# Side-chain chemistry at a minibinder interface with nitrogen regulatory protein P-II

A protein surface that mixes nonpolar side chains, charged groups and exposed loop backbone poses a difficult problem: a binder must cover the nonpolar parts without stripping water from polar groups and leaving them unpaired. Such a site on nitrogen regulatory protein P-II from Cytophagaceae was the target of an 86-residue helical minibinder. All structures and effects on binding reported here came from computation, and none was measured.

Target sequence: MVEISAVIRAGKFDEVRDALHAIGVEFFTFYDVKGVTFTKEQKGSYRGTTIYDASSISRRKIDIVVPEIDAAEVVDCIKKAATTGVAGDGKIFVKEVKTSVRISI

Starting binder: GKAEREYRKFARHIKKAIKLAKDMDELEFIIGKLAIKLAGNPELSRMTKSLRKQAPKMSVKELKKELRKLNKYATKVVLAEIAKNQ

Each round altered the binder and was compared with the parent sequence, the best design up to that point.

## Binder helices 1, 2 and 3

Round 1 introduced F29G in helix 2, and predicted affinity decreased. Neither the starting binder nor the variant could be placed reliably on the target, so contacts offered no explanation. Glycine generally destabilizes helices, which may have contributed.

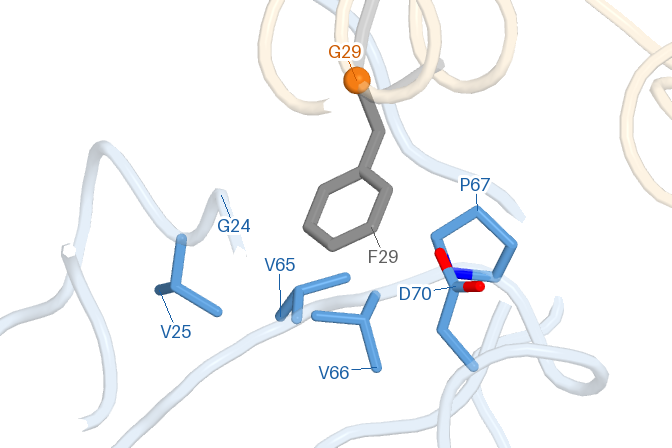
F29G near target V25, V66, P67 and D70, with the old side chain gray, the new one orange and target residues blue. In every panel, a dashed line is a polar contact in that particular model; the text goes by what most predictions agree on, which may be fewer bonds.

In round 2, H13R in helix 1 was combined with F29N, and the predicted effect was negative. The binding arrangement remained uncertain, and the two mutations could not be assessed separately.

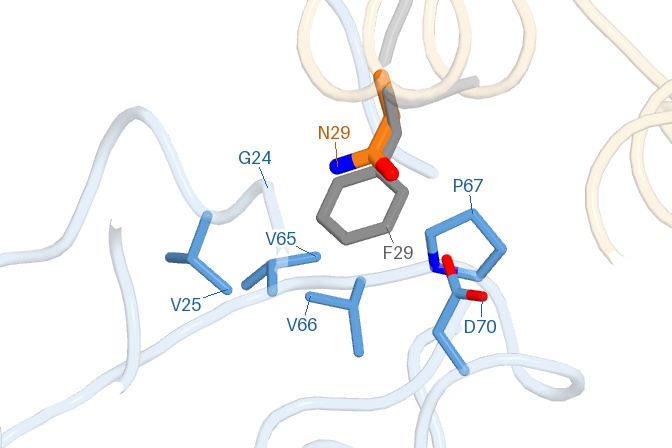
F29N near target V25, V66, P67 and D70.

E26R, a charge reversal in helix 2, was predicted to be damaging in round 3. Again, no dependable model of the complex was available to show why.

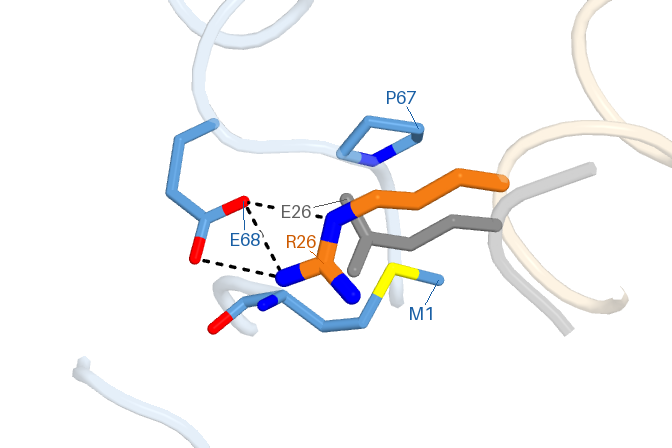
E26R near target M1, P67 and E68.

Round 4 tested R52F in helix 3, which lowered predicted affinity. Exchanging a positive charge for an aromatic ring left the binder's placement unresolved, and the starting binder remained the parent sequence.

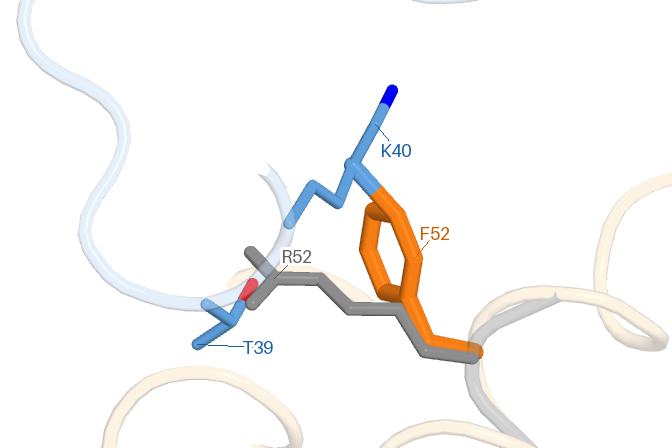
R52F near target T39 and K40, with the old binder superimposed on the new pose.

## Helix 2 and the target surface around G24 and D70

With G32S in round 5, predicted affinity increased. The complex now had a well-defined arrangement, in which binder S32 lay against target E26 and hydrogen-bonded to it. The added hydroxyl probably helped fix helix 2 in place, and replacing glycine may also have steadied the helix. G32S was carried forward.

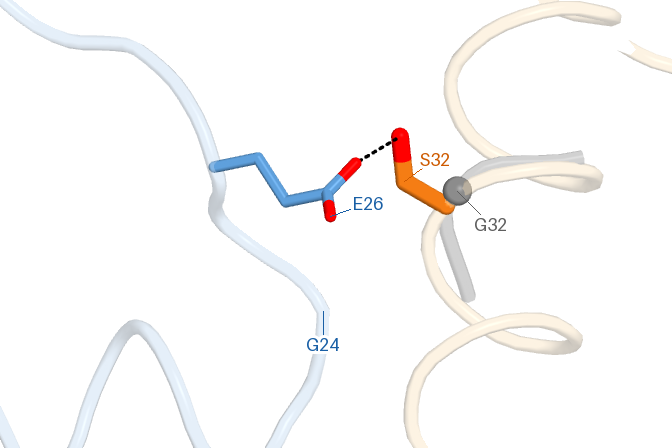
G32S beside target G24 and E26.

Round 6 made the neighboring mutation K33R, and predicted affinity increased greatly. The lysine had already formed salt bridges with target D70 and E73. Arginine kept both and added a hydrogen bond to the backbone of target I23, although binder F29 lost its contact with target G24. The broad guanidinium group donates hydrogen bonds in several directions, which likely let it link the acidic pair to that backbone. K33R joined the parent sequence.

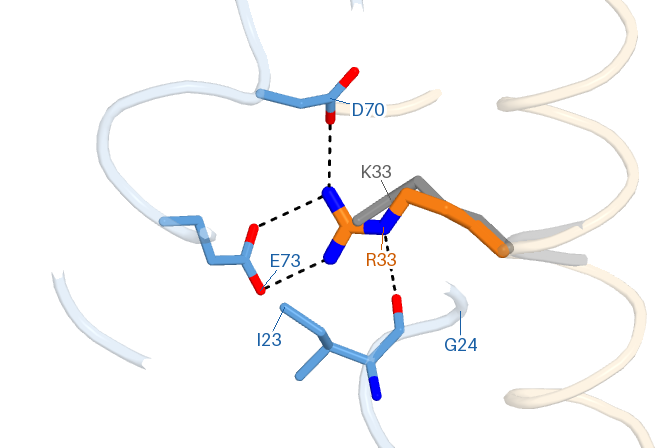
K33R among target I23, G24, D70 and E73.

The pairing of E26A with R33N in round 7 had a strongly negative predicted effect. In the parent sequence, binder E26 had rested on target M1 and P67, while R33 held its polar network. The variant had no reliable placement. Asparagine, being short and neutral, could not supply the salt bridges, but the alanine may have shared the blame.

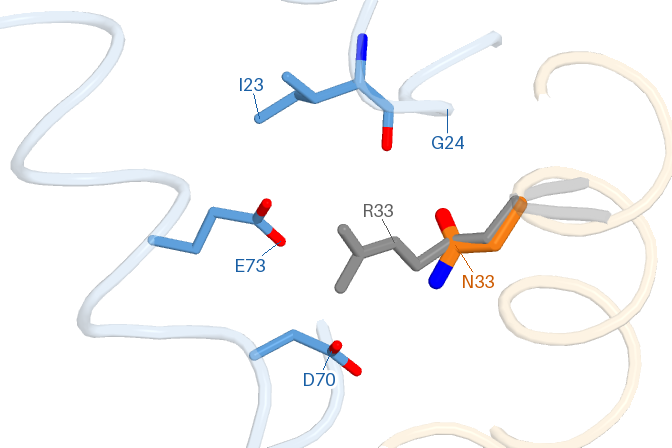
R33N near target I23, G24, D70 and E73.

In round 8, R33W alone was predicted to be severely damaging. The defined arrangement was again lost, suggesting that a bulky, uncharged ring could not stand in for arginine beside target D70 and E73. R33 was retained.

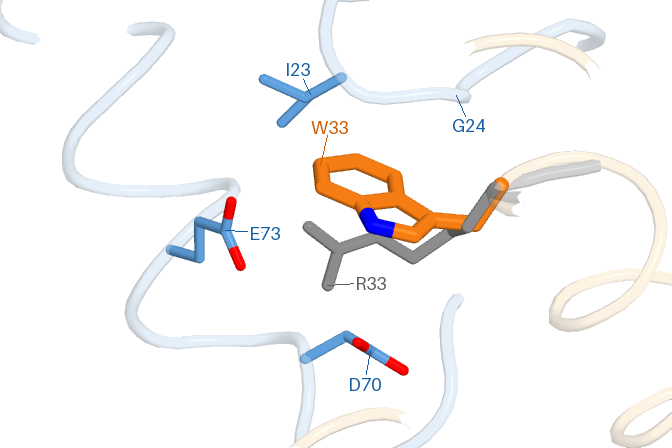
R33W near target I23, G24, D70 and E73, with the variant superimposed on the earlier design's pose.

## The contacts around target E26 and I69

Predicted affinity under R52H, tested in round 9, decreased. Binder R52 had formed a salt bridge with target E26, whereas the shorter, mostly neutral histidine made no lasting contact. The hydrogen bond from binder S32 to the same glutamate also disappeared, so the arginine may have helped position that shared partner.

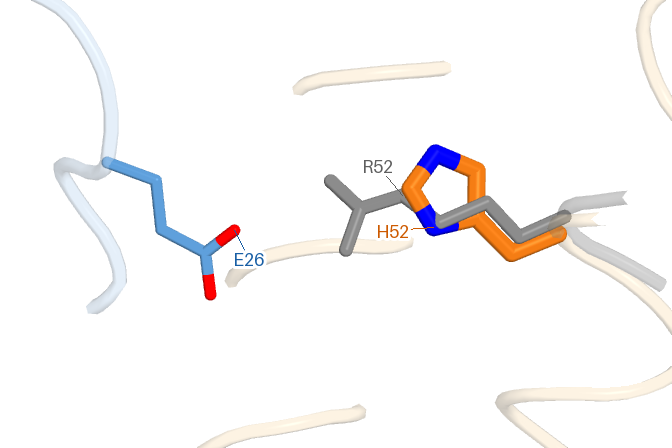
R52H near target E26.

Round 10 placed A17I in helix 1, and predicted affinity fell sharply. The alanine had only grazed target I69, and with isoleucine the binder could no longer be positioned with confidence. A larger, branched side chain may have crowded the interface or disturbed the binder's own helices.

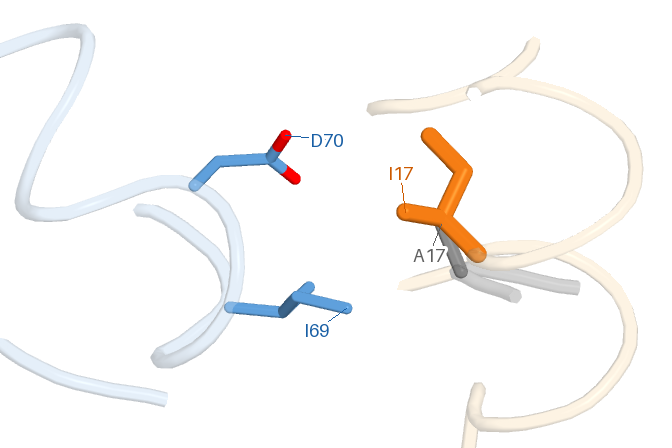
A17I near target I69 and D70.

K16E and S32G, applied together in round 11, were predicted to be damaging. Binder residue 16 contacted target I69 as either lysine or glutamate. Glycine at 32 gave up the hydrogen bond to target E26 and only brushed that residue and G24. This loss agreed with round 5, though the charge reversal could also have mattered. The parent sequence was unchanged.

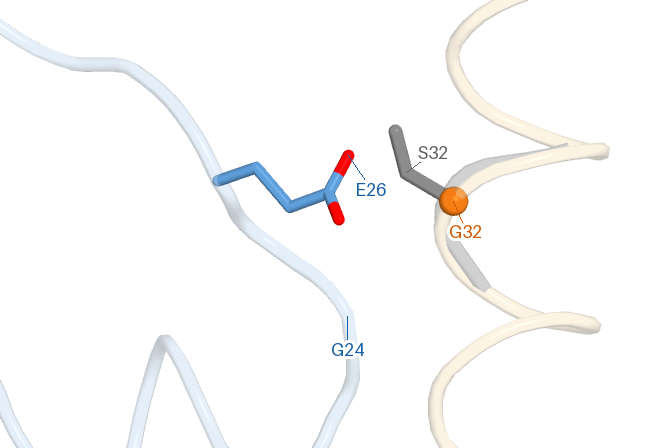
S32G beside target G24 and E26.

## The ends of helix 2 and the flanking helices

Round 12 combined M24Q and I36A, both in helix 2, and the pair was predicted to be advantageous. Binder M24 had made no persistent contact, while Q24 lightly touched target R102. Binder I36 had lain against target H21, A22 and G24, whereas A36 settled on I23. Binder S32 switched its hydrogen bond from target E26 to the G24 backbone, and binder D25 lost one to target S100. The smaller residue at 36 may have let the helix reseat, but neither mutation was tested alone. Both were carried forward.

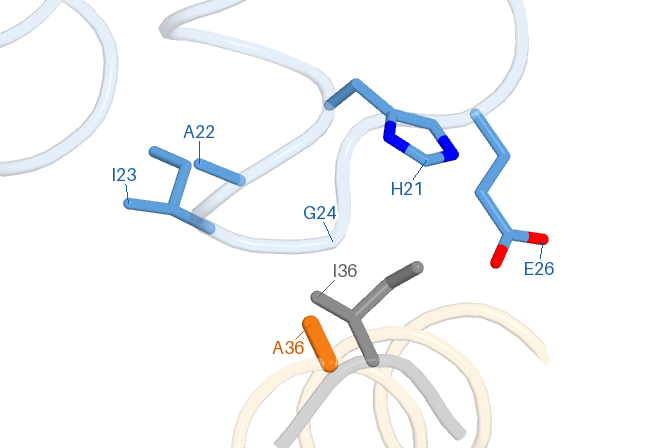
I36A beside target H21, A22, I23 and G24.

K16Q in round 13 was predicted to be tolerated, with essentially no change. Glutamine lay against target I69 as lysine had, suggesting that this contact relied on the side chain's carbon stem more than on its positive charge. The parent sequence kept K16.

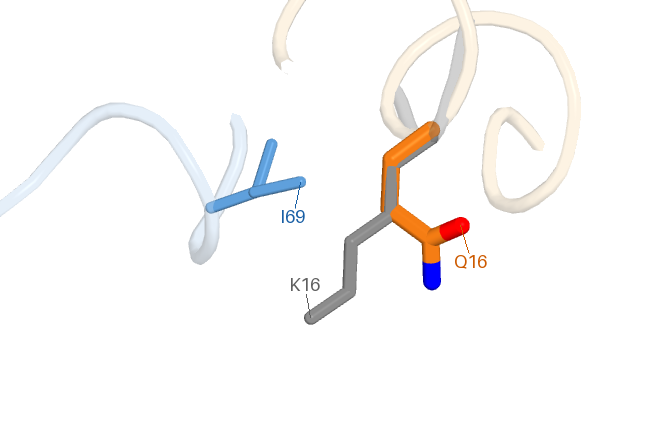
K16Q beside target I69.

When E26K and R52Y were combined in round 14, predicted affinity decreased steeply. Binder K26 preserved the contacts with target M1 and P67, but Y52 had no stable partner, and the salt bridge to target E26 was gone. Binder S32 still touched target G24, yet lost its backbone hydrogen bond there and its contact with target E26. The weakened polar network was a plausible cause, although the reversed charge at binder position 26 may have added to it.

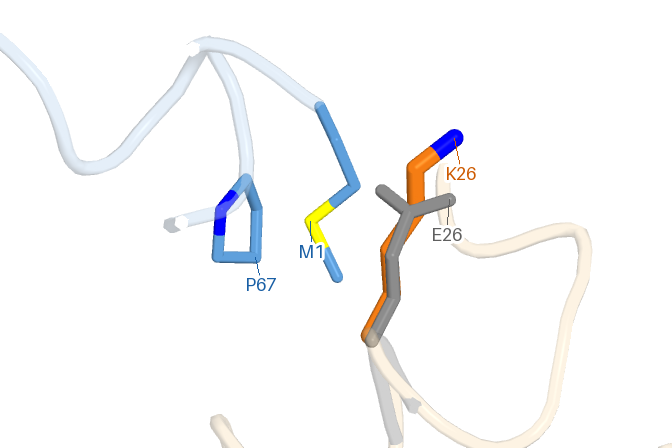
E26K beside target M1 and P67.

Round 15 examined A17S, which left predicted affinity about the same. Alanine had by now been resting on target I69, and serine made only glancing contact with I69 and D70. Together with round 10, this suggested that small size mattered more here than nonpolar character. A17 was kept.

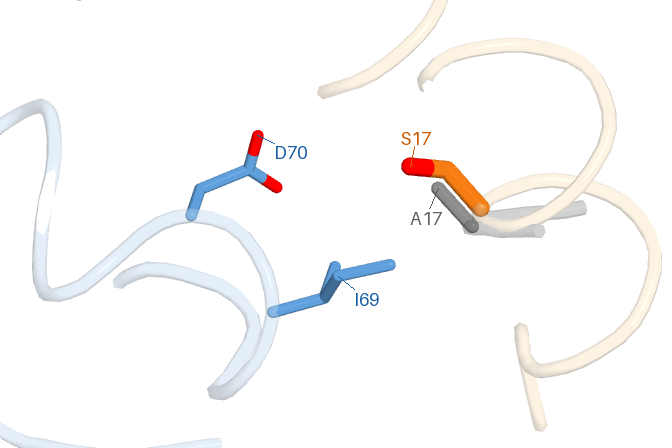
A17S near target I69 and D70.

For E28Q with R52W in round 16, the predicted effect was negative. The salt bridge from binder E28 to target R102 became a hydrogen bond from neutral glutamine, and tryptophan at 52 lost the bridge to target E26. Binder S32 shifted its packing from target E26 to G24. Either lost charge pair could have explained the decline, and neither mutation was adopted.

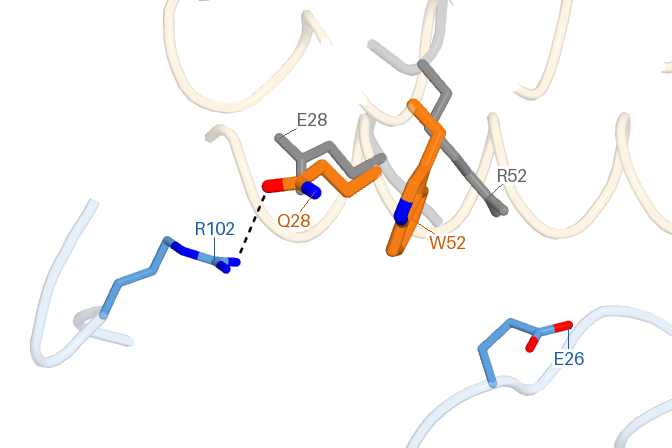
E28Q and R52W near target R102 and E26.

## The assembled interface

The best design came from round 12 and carried M24Q, G32S, K33R and I36A. Its predicted affinity was far above that of the starting binder, and its interface was modelled with confidence.

Final binder: GKAEREYRKFARHIKKAIKLAKDQDELEFIISRLAAKLAGNPELSRMTKSLRKQAPKMSVKELKKELRKLNKYATKVVLAEIAKNQ

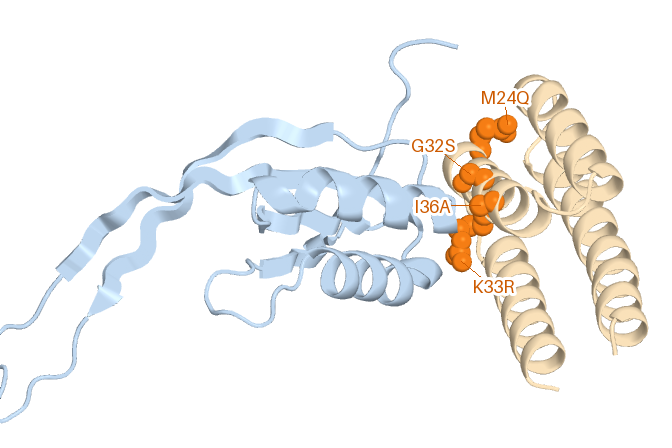
The final complex, with the target pale blue, the binder pale orange and side chains that differ from the start shown as orange spheres.

The predictions favored a binder anchored by helix 2. The clearest preference was for arginine at position 33, reaching target D70, E73 and the I23 backbone. Serine was preferred to glycine at 32, beside the target's G24 backbone. Binder F29 covered target V25, V66, P67 and D70, and binder E26 lay on M1 and P67. Alanine at 36 and glutamine at 24 were favored as a pair.

Complementary charges flanked this core: binder D25 and E28 met target R102, and binder R52 met target E26. On helix 1, H13 hydrogen-bonded to target D70 and joined K16 and A17 around target I69. Position 16 accepted lysine or glutamine, and position 17 suited small residues.

The predictions argued against tryptophan at 33, isoleucine at 17 and ring-bearing replacements for R52. They also disfavored removing F29 or the binder's acids at 26 and 28, though that evidence came from paired mutations or uncertain structures.